# Tuning a minibinder against a Mimiviridae acetyltransferase

The target is ribosomal-protein-alanine N-acetyltransferase from Mimiviridae.

Target sequence: MRHKKRIRLAKRKDRIEIKELNERCLSENYDMAFFENIIGDKNSFVFEIDSLKVGYIMCDVNGHIVSFAVLEEYRKLGYGRRLLNECYANLKGKKVKQMSLNVRCDNEGAIKLYESFGFVKDYTVEEYYKDKMAAYFMLKSIDYGQKKNLILE

Starting binder: GLQEYIERLREIRDAAPSTDPDEMEVIVFAGATDTQRYLLENPGEITKEDARELIEVLKEIRDRVENENAKADAKNLIARAKHRFLGEN

Predicted complex (target, then binder):
């Protein structure tokens, strides 16, 4: 069977399916109003296969990825990287200076993906998650010629 | 300057006990995001004293809010301020 794959800007109408993906994939869950707010920043994307939403990336005005998930059945097929690429290209077009995220310190697979995409660990946030797991705060400069200056902030 | 963002965060802190936790999720996120944007755009204007004052109000927000995502947003900005302006972490 042939499948049509598309990444597109998230719209308000997507909020229900994004919330369902969030609850299915992640332990950090947000209210519907929160998703509506982030979608309104026009930096968030959904990945569709034949109209089925298989993943999303939610990004705020500062280039901070708030929530990012791909359905387990569709992982390790490069779809997460494609979502990261689309989010990055959009931020670069808006002249946002950096992309950032928090990741569980014990999530080796996600950390490896982010490092391969050019994120670097910047600092640790102790007891960040509800279960008290620490997070790495990771940063990718969008203007890499200015990377040192962005780190100084 | 940063003081107007700190004052807005104080208003959020003071509202936390009487505000619905789902509303606090959005309100704290917006305040933290706006403050972070100011810090990103004006890094050379931030003194250590300003950073300490910012951290203190964020600790109060963290301790008063019931919503776990709002707590995480406060924790994230606390760690950022310590790391970037106080040489900690």
């Amino acid at each position: 069977m042939r499948h049509k794959k598309r990444i597109r800007l998230a719209k308000r109408k997507d909020r229900i399916e994004i919330k369902e993906l969030n609850e299915r994939c992640l332990s950090e869950n947000y209210d519907m109003a929160f998703f509506e707010n982030i979608i309104g920043d026009k930096n968030s994307f959904v990945f569709e296969i034949d109209s089925l939403k298989v993943g999303y990336i939610m990004c705020d005005v500062n280039g901070h990825i708030v929530s990012f998930a791909v359905l387990e059945e569709y992982r390790k097929l490069g779809y997460g990287r494609r979502l990261l690429n689309e989010c990055y290209a959009n931020l670069k077009g808006k002249k946002v200076k950096q992309m950032s995220l928090n990741v569980r310190c014990d999530n080796e697979g996600a950390i490896k993906l982010y490092e391969s995409f050019g994120f670097v660990k910047d600092y640790t946030v102790e007891e960040y998650y509800k279960d008290k797991m620490a997070a790495y705060f990771m940063l990718k400069s969008i203007d890499y010629g200015q990377k040192k200056n962005l780190i100084l902030e | 300057g940063l003081q107007e963002y700190i004052e807005r965060l104080r208003e959020i802190r003071d509202a936390a006990p009487s505000t619905d936790p789902d509303e606090m999720e959005v309100i704290v996120f917006a305040g933290a995001t706006d403050t972070q944007r100011y810090l990103l755009e004006n890094p050379g204007e931030i003194t250590k004293e300003d950073a300490r004052e910012l951290i203190e109000v964020l600790k109060e927000i963290r301790d008063r809010v019931e919503n776990e995502n709002a707590k995480a947003d406060a924790k994230n900005l606390i760690a950022r301020a310590k790391h970037r302006f106080l040489g900690e972490n």

Every structure and binding effect described here is a computed prediction rather than a measurement.

## Q36R

Binder Q36, on helix 2, only grazes target N62. What does a longer, positively charged arginine do here?

Prediction: The candidate scores level with the starting design, which remains the template, the best design so far on which each mutation is made. R36 reaches toward target D60, N62, H64, Q98, S100 and F137 but engages none firmly.

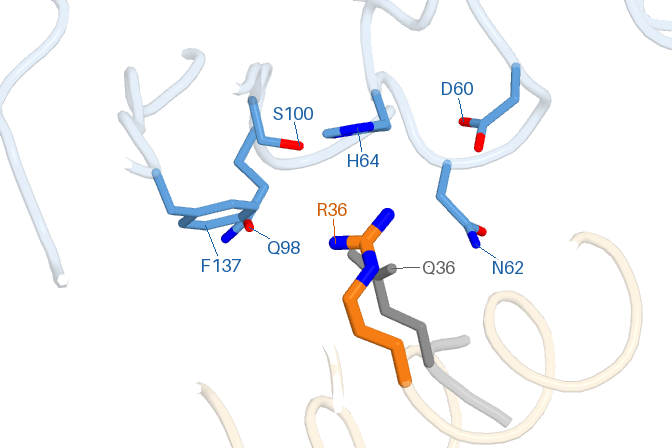
Q36R beside target D60, N62, H64 and F137, with the old side chain in gray, the new one in orange and target residues in blue. Here and below, any dashes link polar atoms that lie close in one sampled model; some don't hold up in repeat predictions, and the text doesn't count them.

## E25A

On helix 2, binder E25 rests against target Y30 and F34 and hydrogen-bonds to the backbone of target D31. Does trimming it to alanine matter?

Prediction: The score hardly moves, and the template stays. A25 has no lasting target contact, and binder F29 loses touch with target I38. The glutamate's interactions may only just repay the cost of taking it out of water.

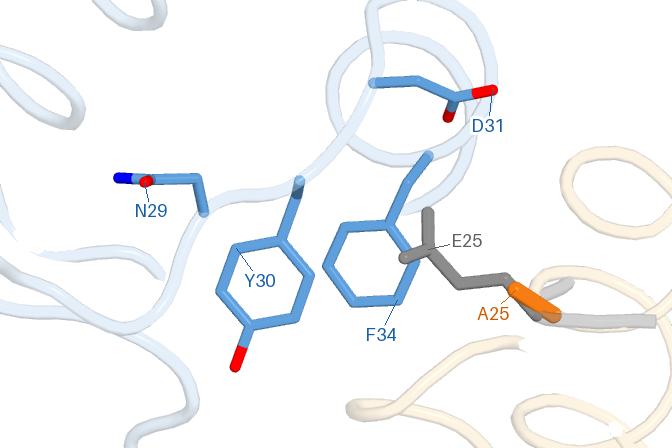
E25A with target N29, Y30, D31 and F34.

## L39P/A72G

Binder L39, on helix 2, brushes target E153, while binder A72, on helix 4, sits against target Y128. What happens when they become proline and glycine?

Prediction: This candidate scores far below the template. P39 makes no stable contact, and G72 only skims target Y128. The binder shifts, and its E25 lets go of target Y30 and D31. Proline disrupts a helix's backbone hydrogen bonds and glycine adds flexibility, so either mutation could unsettle the binding helices.

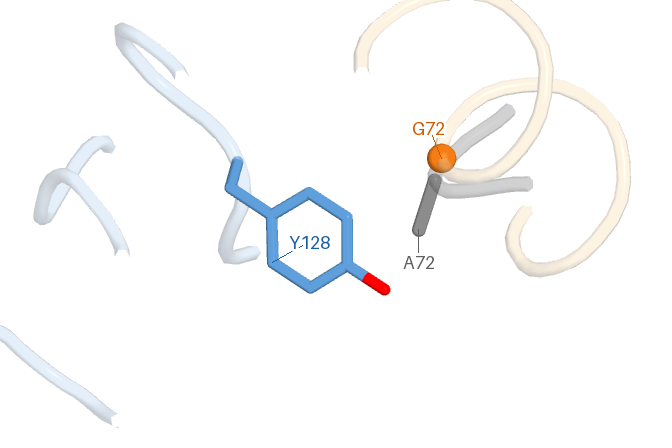
A72G next to target Y128.

## E25F/H83L

Binder E25 touches target Y30, F34 and the D31 backbone. On helix 4, binder H83 hydrogen-bonds to target D122 and leans on Y123. How do hydrophobic replacements fare at both sites?

Prediction: Together they score far below the template. F25 still meets target Y30 and F34, and L83 still meets Y123, but both hydrogen bonds are gone. Since E25A gives up its bond harmlessly, suspicion falls on H83L, although phenylalanine's bulk could also contribute.

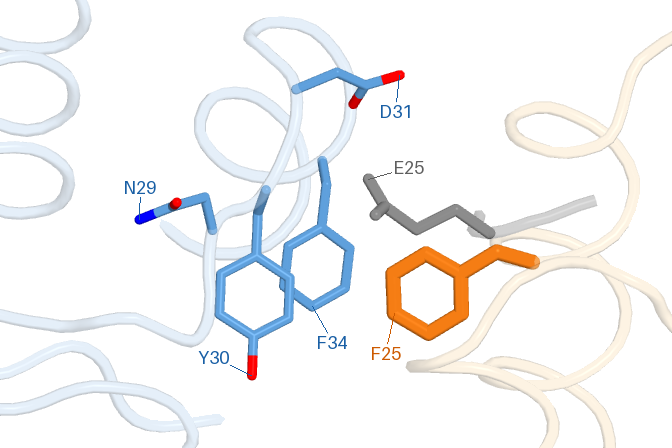
E25F among target N29, Y30, D31 and F34.

## F29L/H83Y

The ring of binder F29, on helix 2, nestles among target F34, I38, D60 and V66, and binder H83 engages target D122 and Y123. What comes of shrinking the first and enlarging the second?

Prediction: The result is a score far below the template's. L29 keeps target F34 and I38 but misses D60 and V66. Y83 lies against target Y123 without bonding to D122. Looser packing and the missing hydrogen bond are both plausible causes.

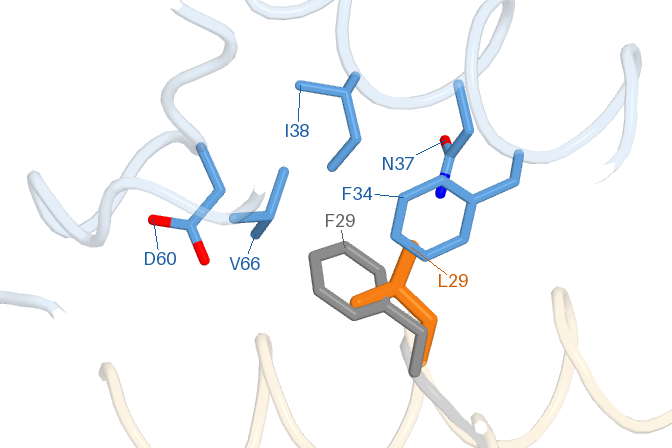
F29L with target F34, N37, I38, D60 and V66.

## H83M/R84I

Next to binder H83 and its hydrogen bond to target D122, binder R84 forms a salt bridge with target E153. What if both become nonpolar?

Prediction: The pair scores below the template and is dropped. M83 retains only the contact with target Y123, and I84 finds no steady partner. Leucine, tyrosine and methionine at position 83 all forfeit the D122 bond in lower-scoring candidates. That suggests histidine matters, though it is never mutated alone.

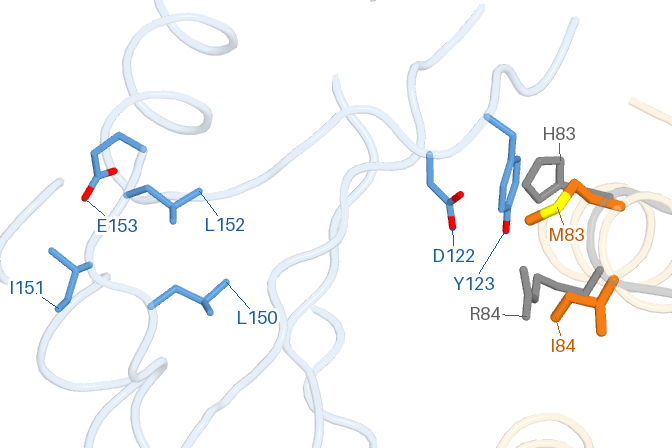
H83M/R84I near target D122, Y123 and E153.

## Q36N/A79R

Binder Q36 lightly touches target N62, and binder A79, on helix 4, fits against target Y123 and V125. How does a shorter amide at 36 combine with arginine at 79?

Prediction: The candidate lands far below the template. It cannot be placed reliably on the target, so there are no new contacts to interpret. Arginine's size or charge may be awkward at position 79, but Q36N cannot be ruled out.

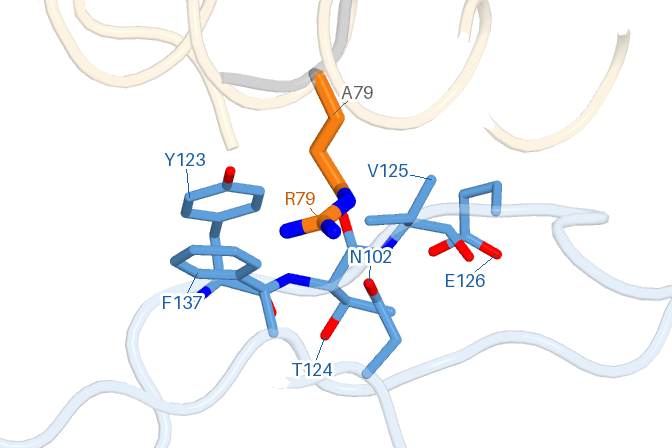
A79R overlaid on the template's pose, with target residues including Y123, T124 and V125.

## A30R/A79Q

Binder A30, on helix 2, has no regular target partner, while binder A79 meets target Y123 and V125. What do longer, polar side chains bring?

Prediction: This candidate scores above the template and replaces it, so both mutations carry forward. R30 forms a salt bridge with target D41 and hydrogen-bonds to the side chain and backbone of N37. Q79 keeps alanine's partners. Binder F29 gains target H64 and binder T33 bonds to target D60, while binder E25 loses target Y30 and D31. The added contacts along helix 2 may explain the gain, but neither mutation can be credited alone.

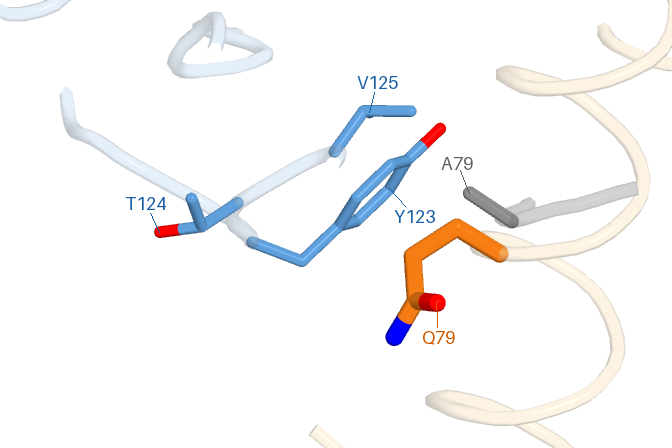
A79Q beside target Y123, T124 and V125.

## I46V

Binder I46 lies in a loop, without persistent target contact. Does the slightly smaller valine make a difference?

Prediction: The score is essentially unchanged, and the template keeps I46. V46 also stays off the target. Binder E25 regains its bond to the backbone of target D31, with no evident benefit.

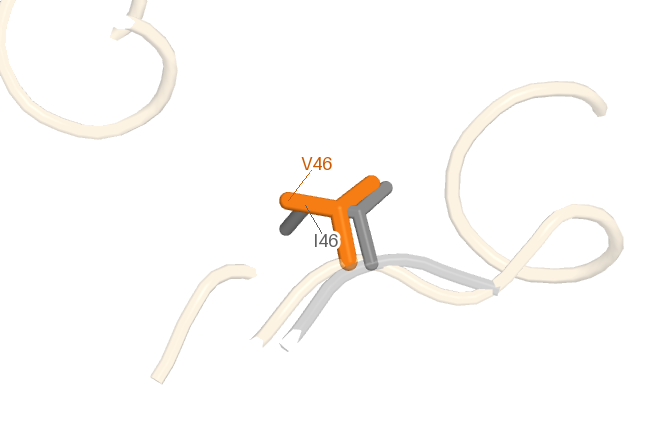
I46V, with no target residue close enough to draw.

## R30I/R80K

Binder R30 bonds to target N37 and D41. On helix 4, binder R80 makes a salt bridge with target D122 and both touches and hydrogen-bonds to Y123. What follows from replacing both arginines?

Prediction: The candidate scores on par with the template and is not adopted. I30 rests on target N37, and K80 on Y123 and F137. Both salt bridges disappear, so either they add little or other changes offset their loss.

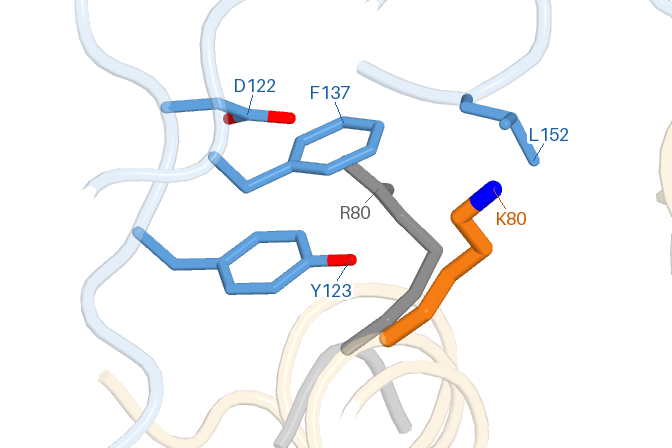
R80K with target D122, Y123, F137 and L152.

## R80G

Binder R80 still engages target D122 and Y123. What happens when its side chain is removed altogether?

Prediction: R80G scores above the template and becomes the new one. G80 hardly reaches target Y123, but binder Q36 now hydrogen-bonds to that tyrosine in place of target S100. Binder E25 also recovers target Y30 and D31. Perhaps a long side chain at 80, whether arginine or lysine, hinders the helices from settling, and the freed space outweighs glycine's usual cost in a helix.

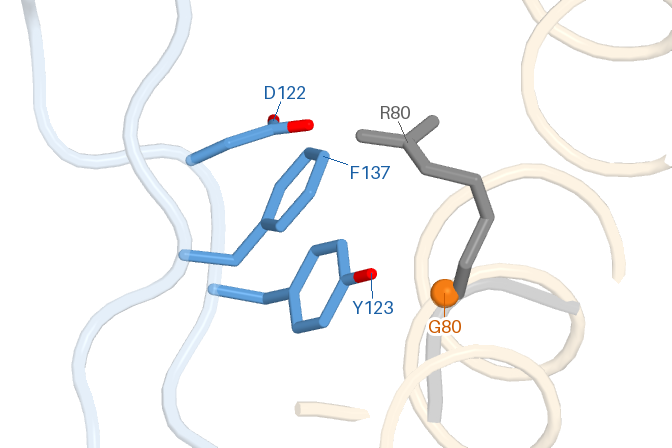
R80G near target D122, Y123 and F137.

## E41V

Binder E41, on helix 2, lies against target K97. How does a short, branched valine do in its place?

Prediction: It scores far below the template. V41 has no stable target contact, the binder moves, and its D22 and E25 part from target D31 and Y30 respectively. Glutamate beside a positive lysine may help position the helix, and valine is also a poorer helix former.

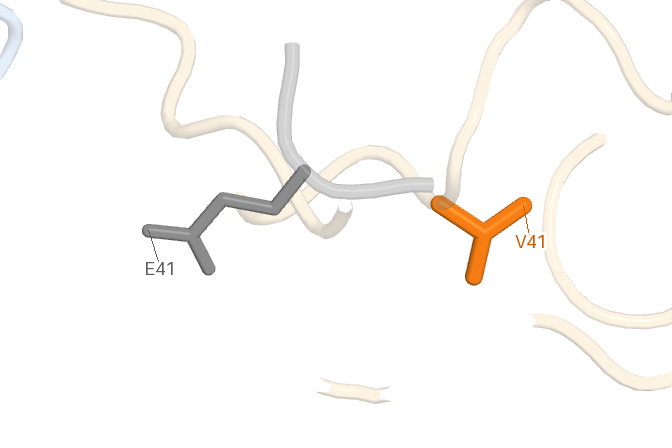
E41V, with the template overlaid on the candidate's pose and no target residue close enough to draw.

## V26Y

On helix 2, binder V26 contacts target F34 and N37. What does an aromatic ring change?

Prediction: The two designs score about the same, so valine stays. Y26 keeps both partners and adds target I38, but binder R30 loses its hydrogen bonds to target N37. The gain and loss may cancel.

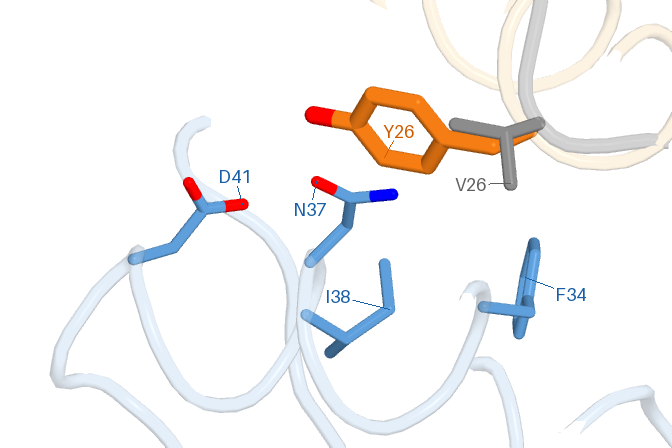
V26Y among target F34, N37, I38 and D41.

## E41I

What if binder E41, the neighbor of target K97, becomes isoleucine, one carbon larger than valine?

Prediction: The score falls far below the template's. I41 holds no steady contact, and the binder again shifts, with the same losses at its D22 and E25. Both substitutes lack charge and branch close to the backbone, so either property could be responsible.

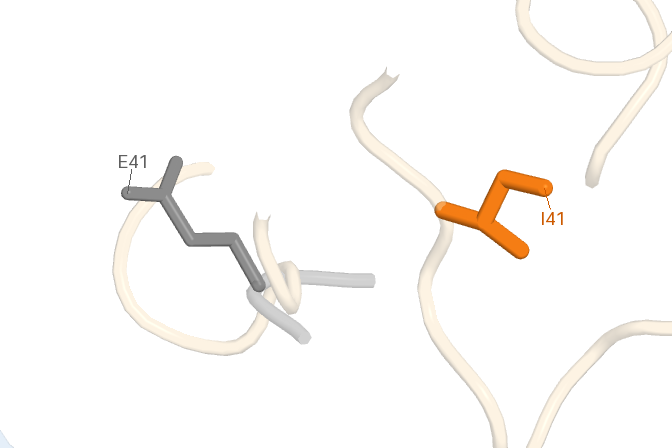
E41I, with the template superimposed on the candidate's pose and no target residue within drawing range.

## R30D

Binder R30 hydrogen-bonds to target N37 and pairs with the negative D41. What does reversing its charge do?

Prediction: The candidate roughly ties with the template, which keeps R30. D30 retains a hydrogen bond to target N37 but has no salt bridge. As the isoleucine candidate also suggests, that bridge seems dispensable for predicted binding.

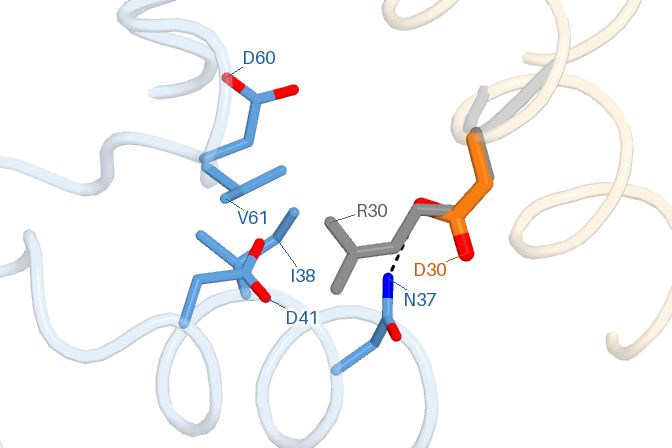
R30D with target N37, I38, D41, D60 and V61.

## D22A/Q79A

Binder D22, on helix 2, sits against the like-charged target D31, and binder Q79 rests on target Y123 and V125. How does alanine fare at both positions?

Prediction: Scoring neither clearly above nor below, the candidate leaves the template in place. A22 only brushes target D31, and A79 keeps glutamine's partners. Any relief from repulsion may be offset because binder E25 now approaches target D31 with its own negative charge.

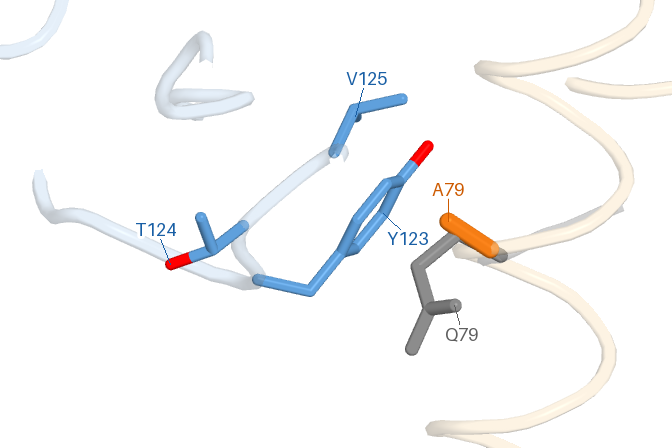
Q79A beside target Y123, T124 and V125.

## The final design: A30R/A79Q/R80G

The best design carries A30R/A79Q/R80G. It scores far above the starting binder, and its interface is predicted with confidence.

Final sequence: GLQEYIERLREIRDAAPSTDPDEMEVIVFRGATDTQRYLLENPGEITKEDARELIEVLKEIRDRVENENAKADAKNLIQGAKHRFLGEN

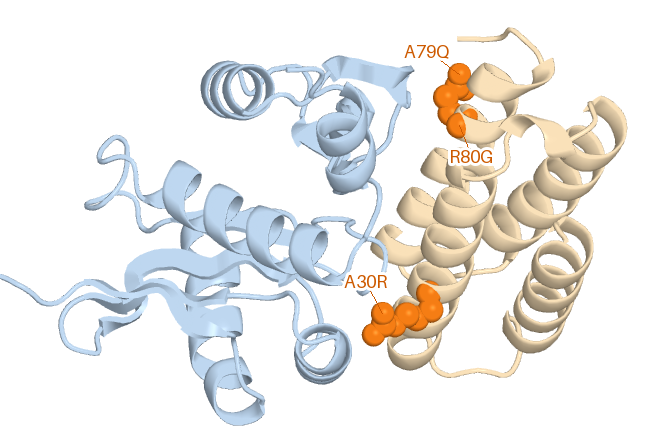
The final complex, with the target in pale blue, the binder in pale orange and the A30R/A79Q/R80G sites as orange spheres.

## What this target wants from a binder

The predictions favor a binder that presents helices 2 and 4 intact. On helix 2, they point to phenylalanine at 29, reaching across target F34, I38, D60, H64 and V66, and glutamate at 41 beside target K97. Between these, binder T33, D34 and R37 hydrogen-bond to target N62, though they go untested.

On helix 4, the predictions favor alanine at 72 against target Y128, alanine or glutamine at 79, and a histidine at 83 that can bond to target D122. Glycine beats arginine at 80, where it accompanies a hydrogen bond from binder Q36 to target Y123. Single mutations support the preferences at 41 and 80, while those at 29, 72, 79 and 83 are inferred from paired ones.

Other binder positions are more forgiving: 25 accepts alanine, 26 accepts tyrosine, and 30 accepts positive, negative or nonpolar side chains that reach target N37. The predictions argue against valine or isoleucine at 41 and, less directly, against helix breakers at 39 and 72, a smaller side chain at 29, arginine at 79 and giving up the hydrogen bond at 83.